User: The target is a HIT family hydrolase from Bacillales.

Target sequence: MEQQCLGCSLAQSKLPVHKIYENDYISCFLDHDPYNEGHVLILPKAHIVEFDTMDEDTTKAVMDATKLISRAVKLAYQPDGITVCQNGGTFNELTHYHMHVVPRYEGDDFADFYNDVPLENDELKQKLPETAKVLSKVVEDITYNIR

Starting minibinder: NEEERREELLELLPILKNDLEKMKEKAGRSRLSEAEKDRLIDIAESAINEELSVDELEEKVREIYEGGDFWRFFRR

Modelled complex:
Amino acid sequence: MEQQCLGCSLAQSKLPVHKIYENDYISCFLDHDPYNEGHVLILPKAHIVEFDTMDEDTTKAVMDATKLISRAVKLAYQPDGITVCQNGGTFNELTHYHMHVVPRYEGDDFADFYNDVPLENDELKQKLPETAKVLSKVVEDITYNIR
Amino acid sequence: NEEERREELLELLPILKNDLEKMKEKAGRSRLSEAEKDRLIDIAESAINEELSVDELEEKVREIYEGGDFWRFFRR
């Protein structure tokens, strides 16, 4: 049974986001205070808080989406690496499960990801609509060319 | 259509307000500031009076959870 929360409303397209991809199980959209261009969040559409309570079908969908988004980010931006991470318990302040896919480059200080201040990269924030279009197109190309 | 989307956004604003208050309470923070409440009221009035396009309304709604203290709820 679906419960109402902010994360549910975002994942179910009731509230606007910079959407990259979605299917029946998950929604992928850009973090609005991005660490780097192409920083994506992956949320289940069902109200799920803790990773270890997730049913098998949703778990597969989240992990498949994480792989897909990681591939799209690599194609679009050629980062030096990708961090995937999630937080649980009191450290998940949205209270709705979400997986991060974060492009990373040599020299970046990833400790900044966890600082208690906004990153406020105005250039990246202004580009969010464009970034979403770029990544949506890459994801579309990948899914069209299923092996 | 645009009229249906305006009505949907209007119905969502009280739900959004309650969700944001719950998130602040869980994080041990104060309730919504008067400025945050005023932004929600302004959006509702703009939608009722048809002062903004649907695209402009969606942008303003998105800005509510993109700004202030709410950036961290996604980062975490």

Expert: All structures and outcomes here are computed predictions, not measurements.

User: The binder's Tyr65 packs against target Leu10 and Leu15 and hydrogen-bonds with Pro16 and His32. Is binding worse with arginine in place of Tyr65?

Expert: Yes, it is predicted to be worse, and no reliable pose emerges. A charged, flexible chain probably covers those leucines less well than a ring.

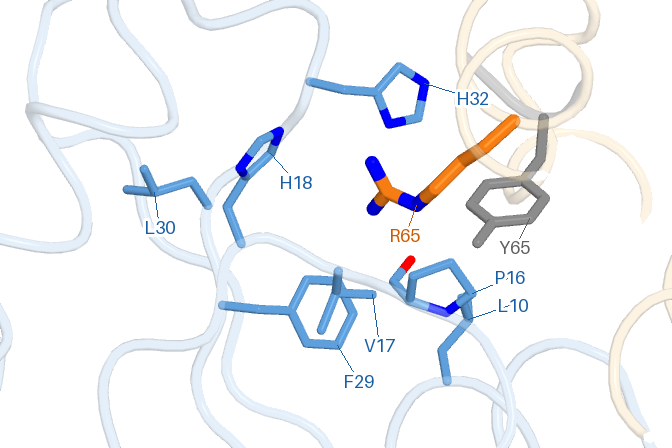
Arginine at binder position 65 (orange) overlays tyrosine (gray), with target residues including Leu10, Pro16 and His32 in blue. Throughout, dashed lines are the polar contacts of just the one model drawn; the description keeps to bonds found in a majority of the models.

User: Glu58, in helix 3, rests against target Pro16. Would tryptophan's smaller aromatic relative, tyrosine, in place of Glu58 bind more strongly or weakly?

Expert: Much more weakly, by prediction, with no dependable placement. The Pro16 contact doesn't explain why.

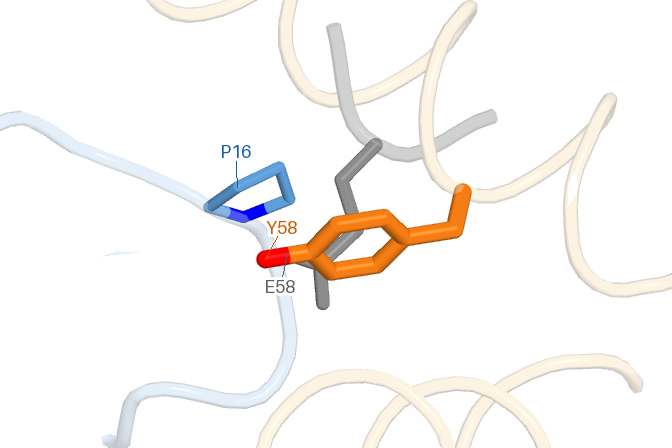
Tyrosine overlaid on Glu58, beside target Pro16.

User: Where does lysine in place of that same Glu58 stand?

Expert: Behind the starting design in predicted binding, with an uncertain pose. Both replacements add length and remove a negative charge, and either might matter.

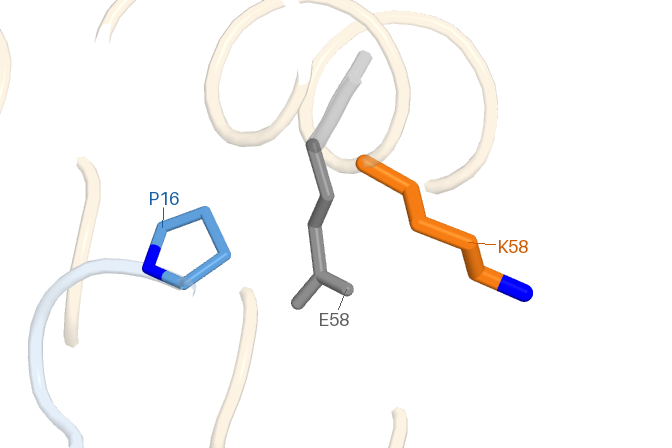
Lysine overlaid on Glu58, beside target Pro16.

User: Leu16 grazes target Leu6 and Leu15, and Lys26 touches target Thr95. Phe74 sits among target Leu10, His32, Leu41 and Leu94. How does recognition change with tyrosine in place of Leu16, methionine in place of Lys26 and leucine in place of Phe74?

Expert: Predicted recognition suffers badly. The pose is unresolved, and no single mutation can be blamed.

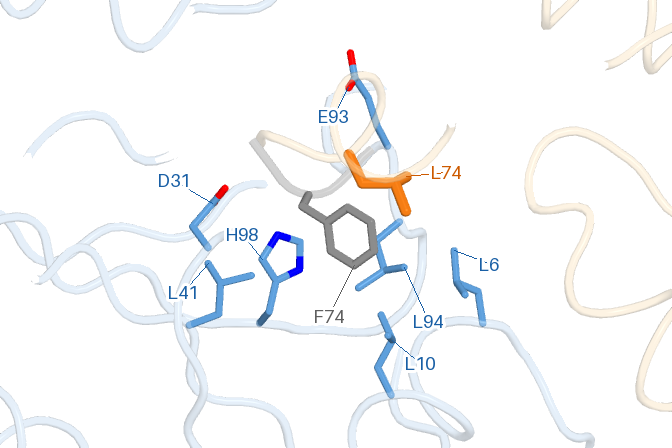
Leucine replacing Phe74, near target Leu10, Leu41 and Leu94.

User: Leu20, in helix 1, only brushes target Leu6. Verdict on phenylalanine in place of Leu20?

Expert: Detrimental in the prediction, with no clear pose. The ring might disturb the binder's own packing, but the contacts don't say.

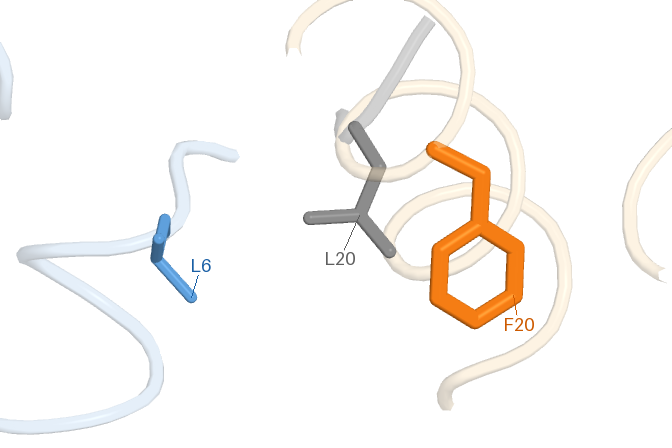
Phenylalanine replacing Leu20, near target Leu6.

User: Is binding worse with aspartate in place of Tyr65, the ring against target Leu10 and Leu15?

Expert: Yes, predicted binding is worse and the placement unreliable. Both charges fare poorly here, suggesting that nonpolar packing matters. The starting design remains the best so far.

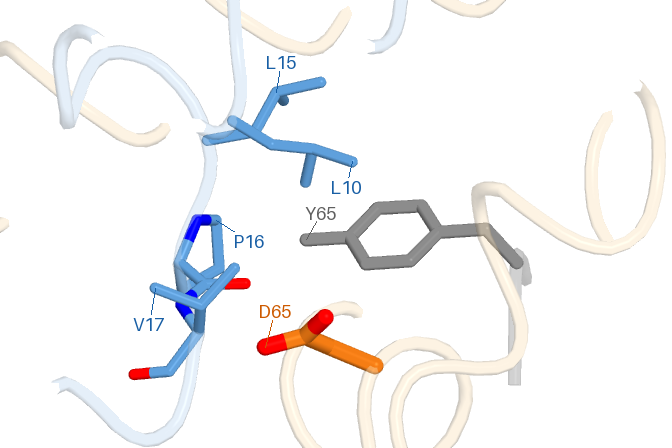
Aspartate overlaid on Tyr65, near target Leu10, Leu15 and Pro16.

User: Lys26 lies in a loop against target Thr95. Would leucine in place of Lys26 give a stronger or weaker binder?

Expert: Much stronger, as modelled, and this becomes the best design so far. Leu26 only skims target Glu93, but the pose shifts. The binder's Glu8 now meets target Lys14, and its Ile15 meets target Cys5 and Leu6, while its Asp19 and Met23 lose contacts there. The gain probably comes from this reseating more than from leucine's own contact.

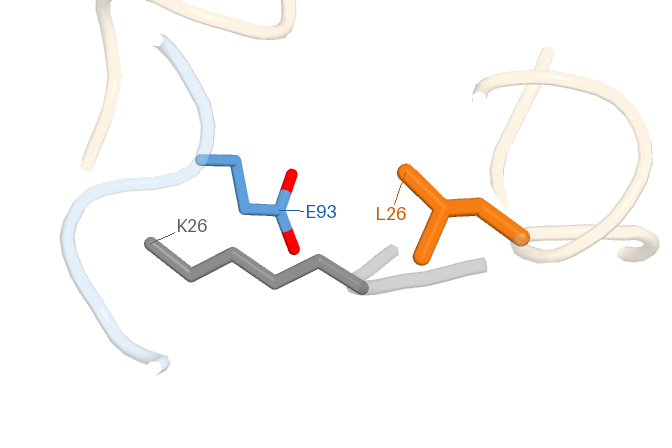
Leucine replacing Lys26 near target Glu93, with the earlier binder overlaid on the mutant's pose.

User: Lys22 hydrogen-bonds to target Glu93's backbone, Arg29 forms salt bridges with target Glu93 and Asp116, and Glu50 has no lasting contact. Where does a mutant stand with arginine in place of Lys22, lysine in place of Arg29 and glycine in place of Glu50?

Expert: Far behind the best design so far in predicted binding, with no trustworthy pose. The swaps preserve positive charge, so side-chain geometry may matter, or glycine may loosen the fold.

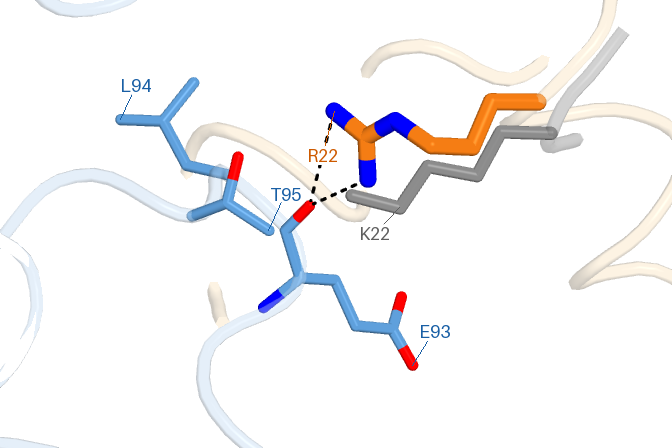
Arginine replacing Lys22, near target Glu93, Leu94 and Thr95.

User: Ile15 packs against target Gln4, Cys5 and Leu6. Phe74 nestles among target Leu10, Leu41, Leu94 and His98, and Arg75 pairs with target Asp33. How is recognition affected by leucine in place of all three?

Expert: It is expected to suffer greatly, and no pose is convincing. Losing Arg75's salt bridge is a plausible cause, though not an isolated one.

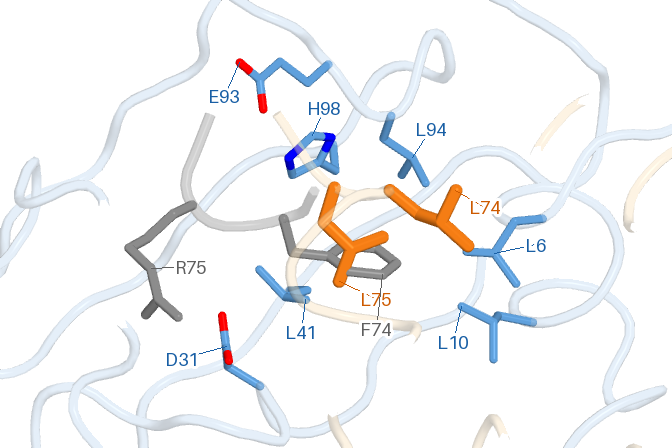
Leucines overlaid on Phe74 and Arg75, near target Leu10, Asp31 and Leu94.

User: Asn18 makes no steady contact, Phe73 lies against target Glu93 and Leu94, and Phe74 occupies that leucine-lined pocket. Verdict on aspartate in place of Asn18 and leucine in place of both phenylalanines?

Expert: Beneficial by prediction, making this the best design so far. Asp18 still has no steady partner. Leu73 keeps its neighbours and gains a backbone hydrogen bond with target Leu94. Leu74 retains the packing against the target's leucines and the backbone bonds to His98 and His100. The binder's Arg75 and Arg76 add hydrogen bonds to target Asp112 and Asn87, respectively.

Smaller nonpolar side chains may let helix 4 settle better, though the credit cannot be divided. Leu74 is evidently tolerated, so its earlier setbacks probably involved the accompanying mutations.

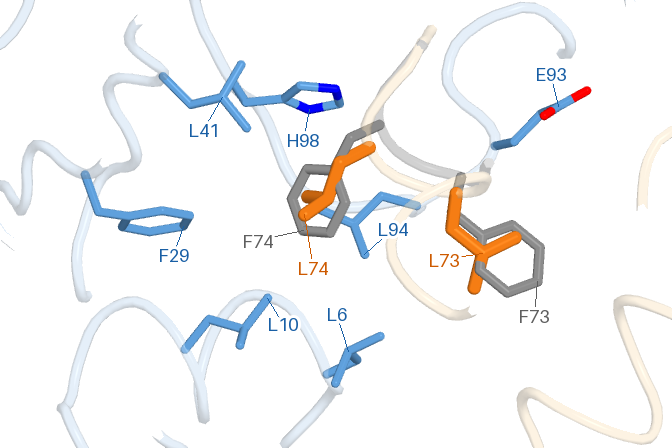
Leucines replacing Phe73 and Phe74, near target Leu10, Leu41, Glu93 and Leu94.

User: Phe70, in helix 4, leans on target Leu6. Is binding worse with valine in place of Phe70?

Expert: No, predicted binding is about the same, and Phe70 stays. Valine still reaches Leu6, so a ring seems unnecessary. The binder's Arg72 gains a salt bridge with target Asp33, while its Arg75 loses the bond to Asp112.

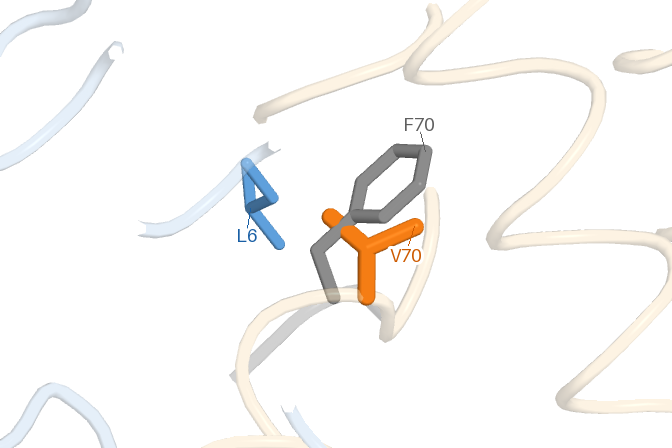
Valine replacing Phe70, beside target Leu6.

User: Arg5 hydrogen-bonds to target Lys14's backbone, and Arg75 to the backbone of target Asp112, Phe113, Asn115 and Val117. Arg76 bonds with target Asn87, Tyr114 and Asp116. Would binding be stronger or weaker with tryptophan in place of Arg5, phenylalanine in place of Arg75 and leucine in place of Arg76?

Expert: Far weaker, the predictions say, with no settled pose. These hydrophobic replacements cannot reproduce arginine's hydrogen bonding or charge, which likely matters, although the losses are inseparable.

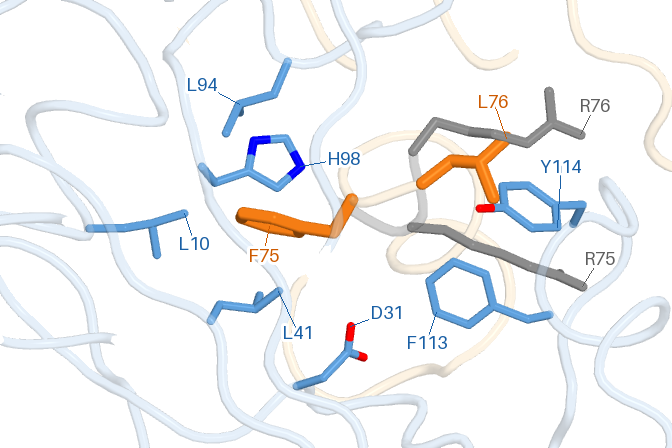
Phenylalanine replacing Arg75 and leucine replacing Arg76, near target Asp31, Phe113 and Tyr114.

User: Along helix 1, Arg5 bonds to target Lys14, Leu12 touches target Lys14 and Leu15, and Ile15 covers target Gln4, Cys5 and Leu6. Where does a mutant stand with glutamine in place of Arg5, isoleucine in place of Leu12 and leucine in place of Ile15?

Expert: Far behind the best design so far, as computed. Gln5 has no steady contact, Ile12 moves to target Leu15 and Pro16, and the binder's Leu15 moves to target Ser9, Lys14 and Leu15. The binder's Glu8 lets go of target Lys14, and its Arg29 of target Asp116. Helix 1 apparently slides away from a better seat.

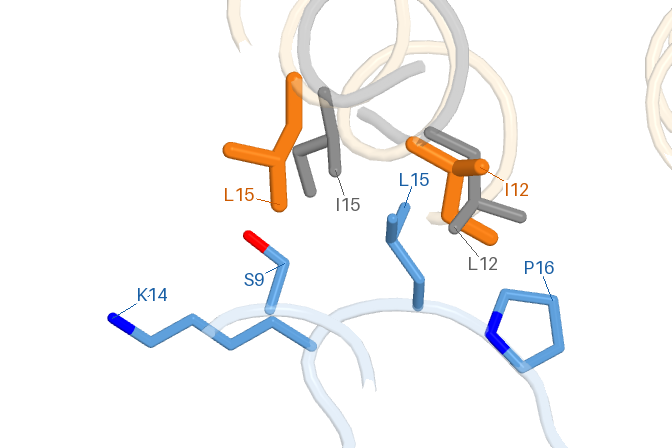
Isoleucine replacing Leu12 and leucine replacing Ile15 near target Ser9, Lys14, Leu15 and Pro16, with the earlier binder overlaid.

User: Leu12 touches target Lys14 and Leu15, Lys22 bonds with target Glu93 and Thr95, and Leu74 fills the pocket. What happens to recognition with methionine in place of Leu12, glutamine in place of Lys22 and arginine in place of Leu74?

Expert: Modelled recognition suffers severely, and the placement is uncertain. Burying arginine among leucines is the likeliest cost, but the other mutations may contribute.

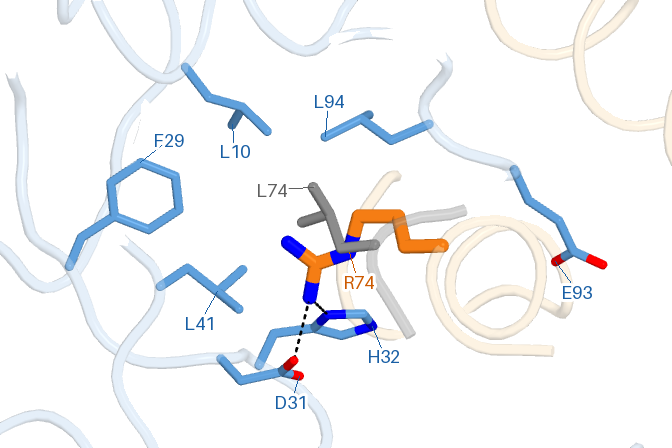
Arginine replacing Leu74, near target Leu10, Leu41 and Leu94.

User: Arg72 rests on target Pro118, Leu73 on target Glu93 and Leu94, and Leu74 on the pocket's leucines. Verdict on glutamate in place of Arg72, lysine in place of Leu73 and serine in place of Leu74?

Expert: Highly detrimental in the prediction, without a dependable pose. Helix 4 probably loses its hydrophobic anchor, and glutamate may be repelled by nearby acidic target residues.

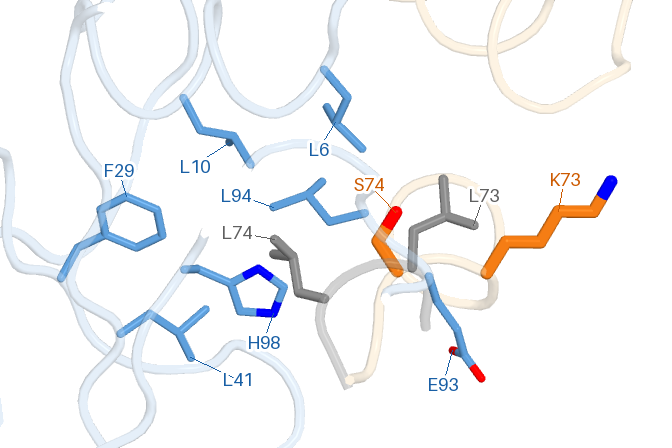
Lysine replacing Leu73 and serine replacing Leu74, near target Leu10, Leu41, Glu93 and Leu94.

User: Glu8 touches target Lys14, Ile15 covers target Gln4, Cys5 and Leu6, and Tyr65 packs against target Leu10, Leu15 and Pro16. Is binding worse with aspartate in place of Glu8, phenylalanine in place of Ile15 and asparagine in place of Tyr65?

Expert: Yes, predicted binding is far worse, with no clear pose. Losing Tyr65's ring fits the earlier results, though crowding at position 15 could contribute.

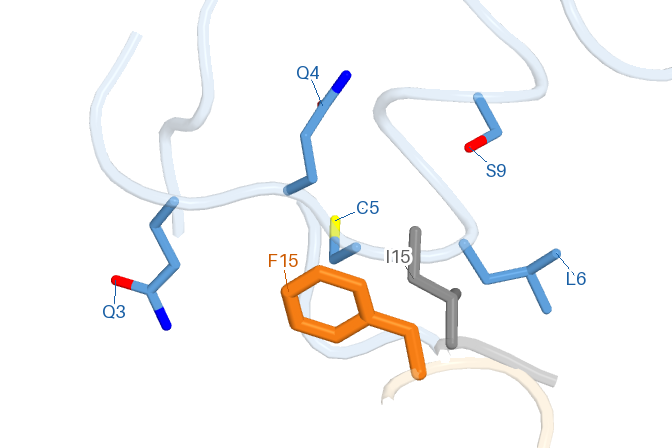
Phenylalanine replacing Ile15, near target Gln4, Cys5 and Leu6.

User: Which design is best overall, and what does this target want?

Expert: The best carries aspartate in place of Asn18 and leucine in place of Lys26, Phe73 and Phe74. It has a confidently modelled interface and is predicted to bind far better than the starting design.

Final sequence: NEEERREELLELLPILKDDLEKMKELAGRSRLSEAEKDRLIDIAESAINEELSVDELEEKVREIYEGGDFWRLLRR

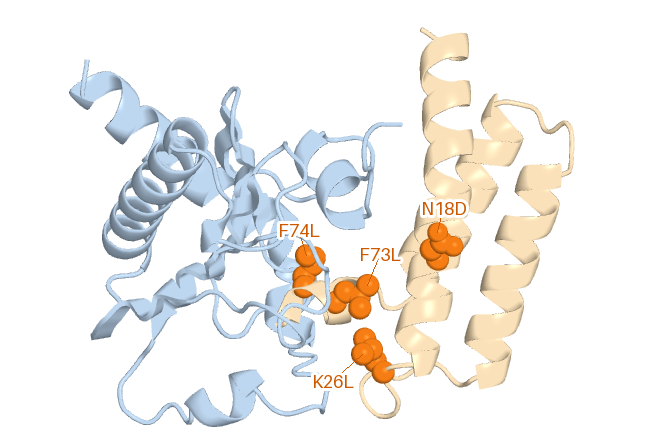
The final complex, with the target pale blue, the binder pale orange and the mutated side chains as orange spheres.

The predictions favor nonpolar side chains at binder positions 73 and 74, where leucines suffice against target Leu94 and the Leu10 and Leu41 pocket. They favor tyrosine at 65 over the target's leucines, leucine at 26 and glutamate at 58, while 70 accepts phenylalanine or valine.

On evidence from combined mutations, they also favor keeping the binder's Arg5, Leu12 and Ile15 along the target's N-terminal stretch, and its Lys22, Arg29, Arg75 and Arg76 facing the acidic loops around target Glu93 and Asp116. They argue against charge at 65, polar residues at 73 and 74, phenylalanine at 20 and hydrophobic replacements for the terminal arginines.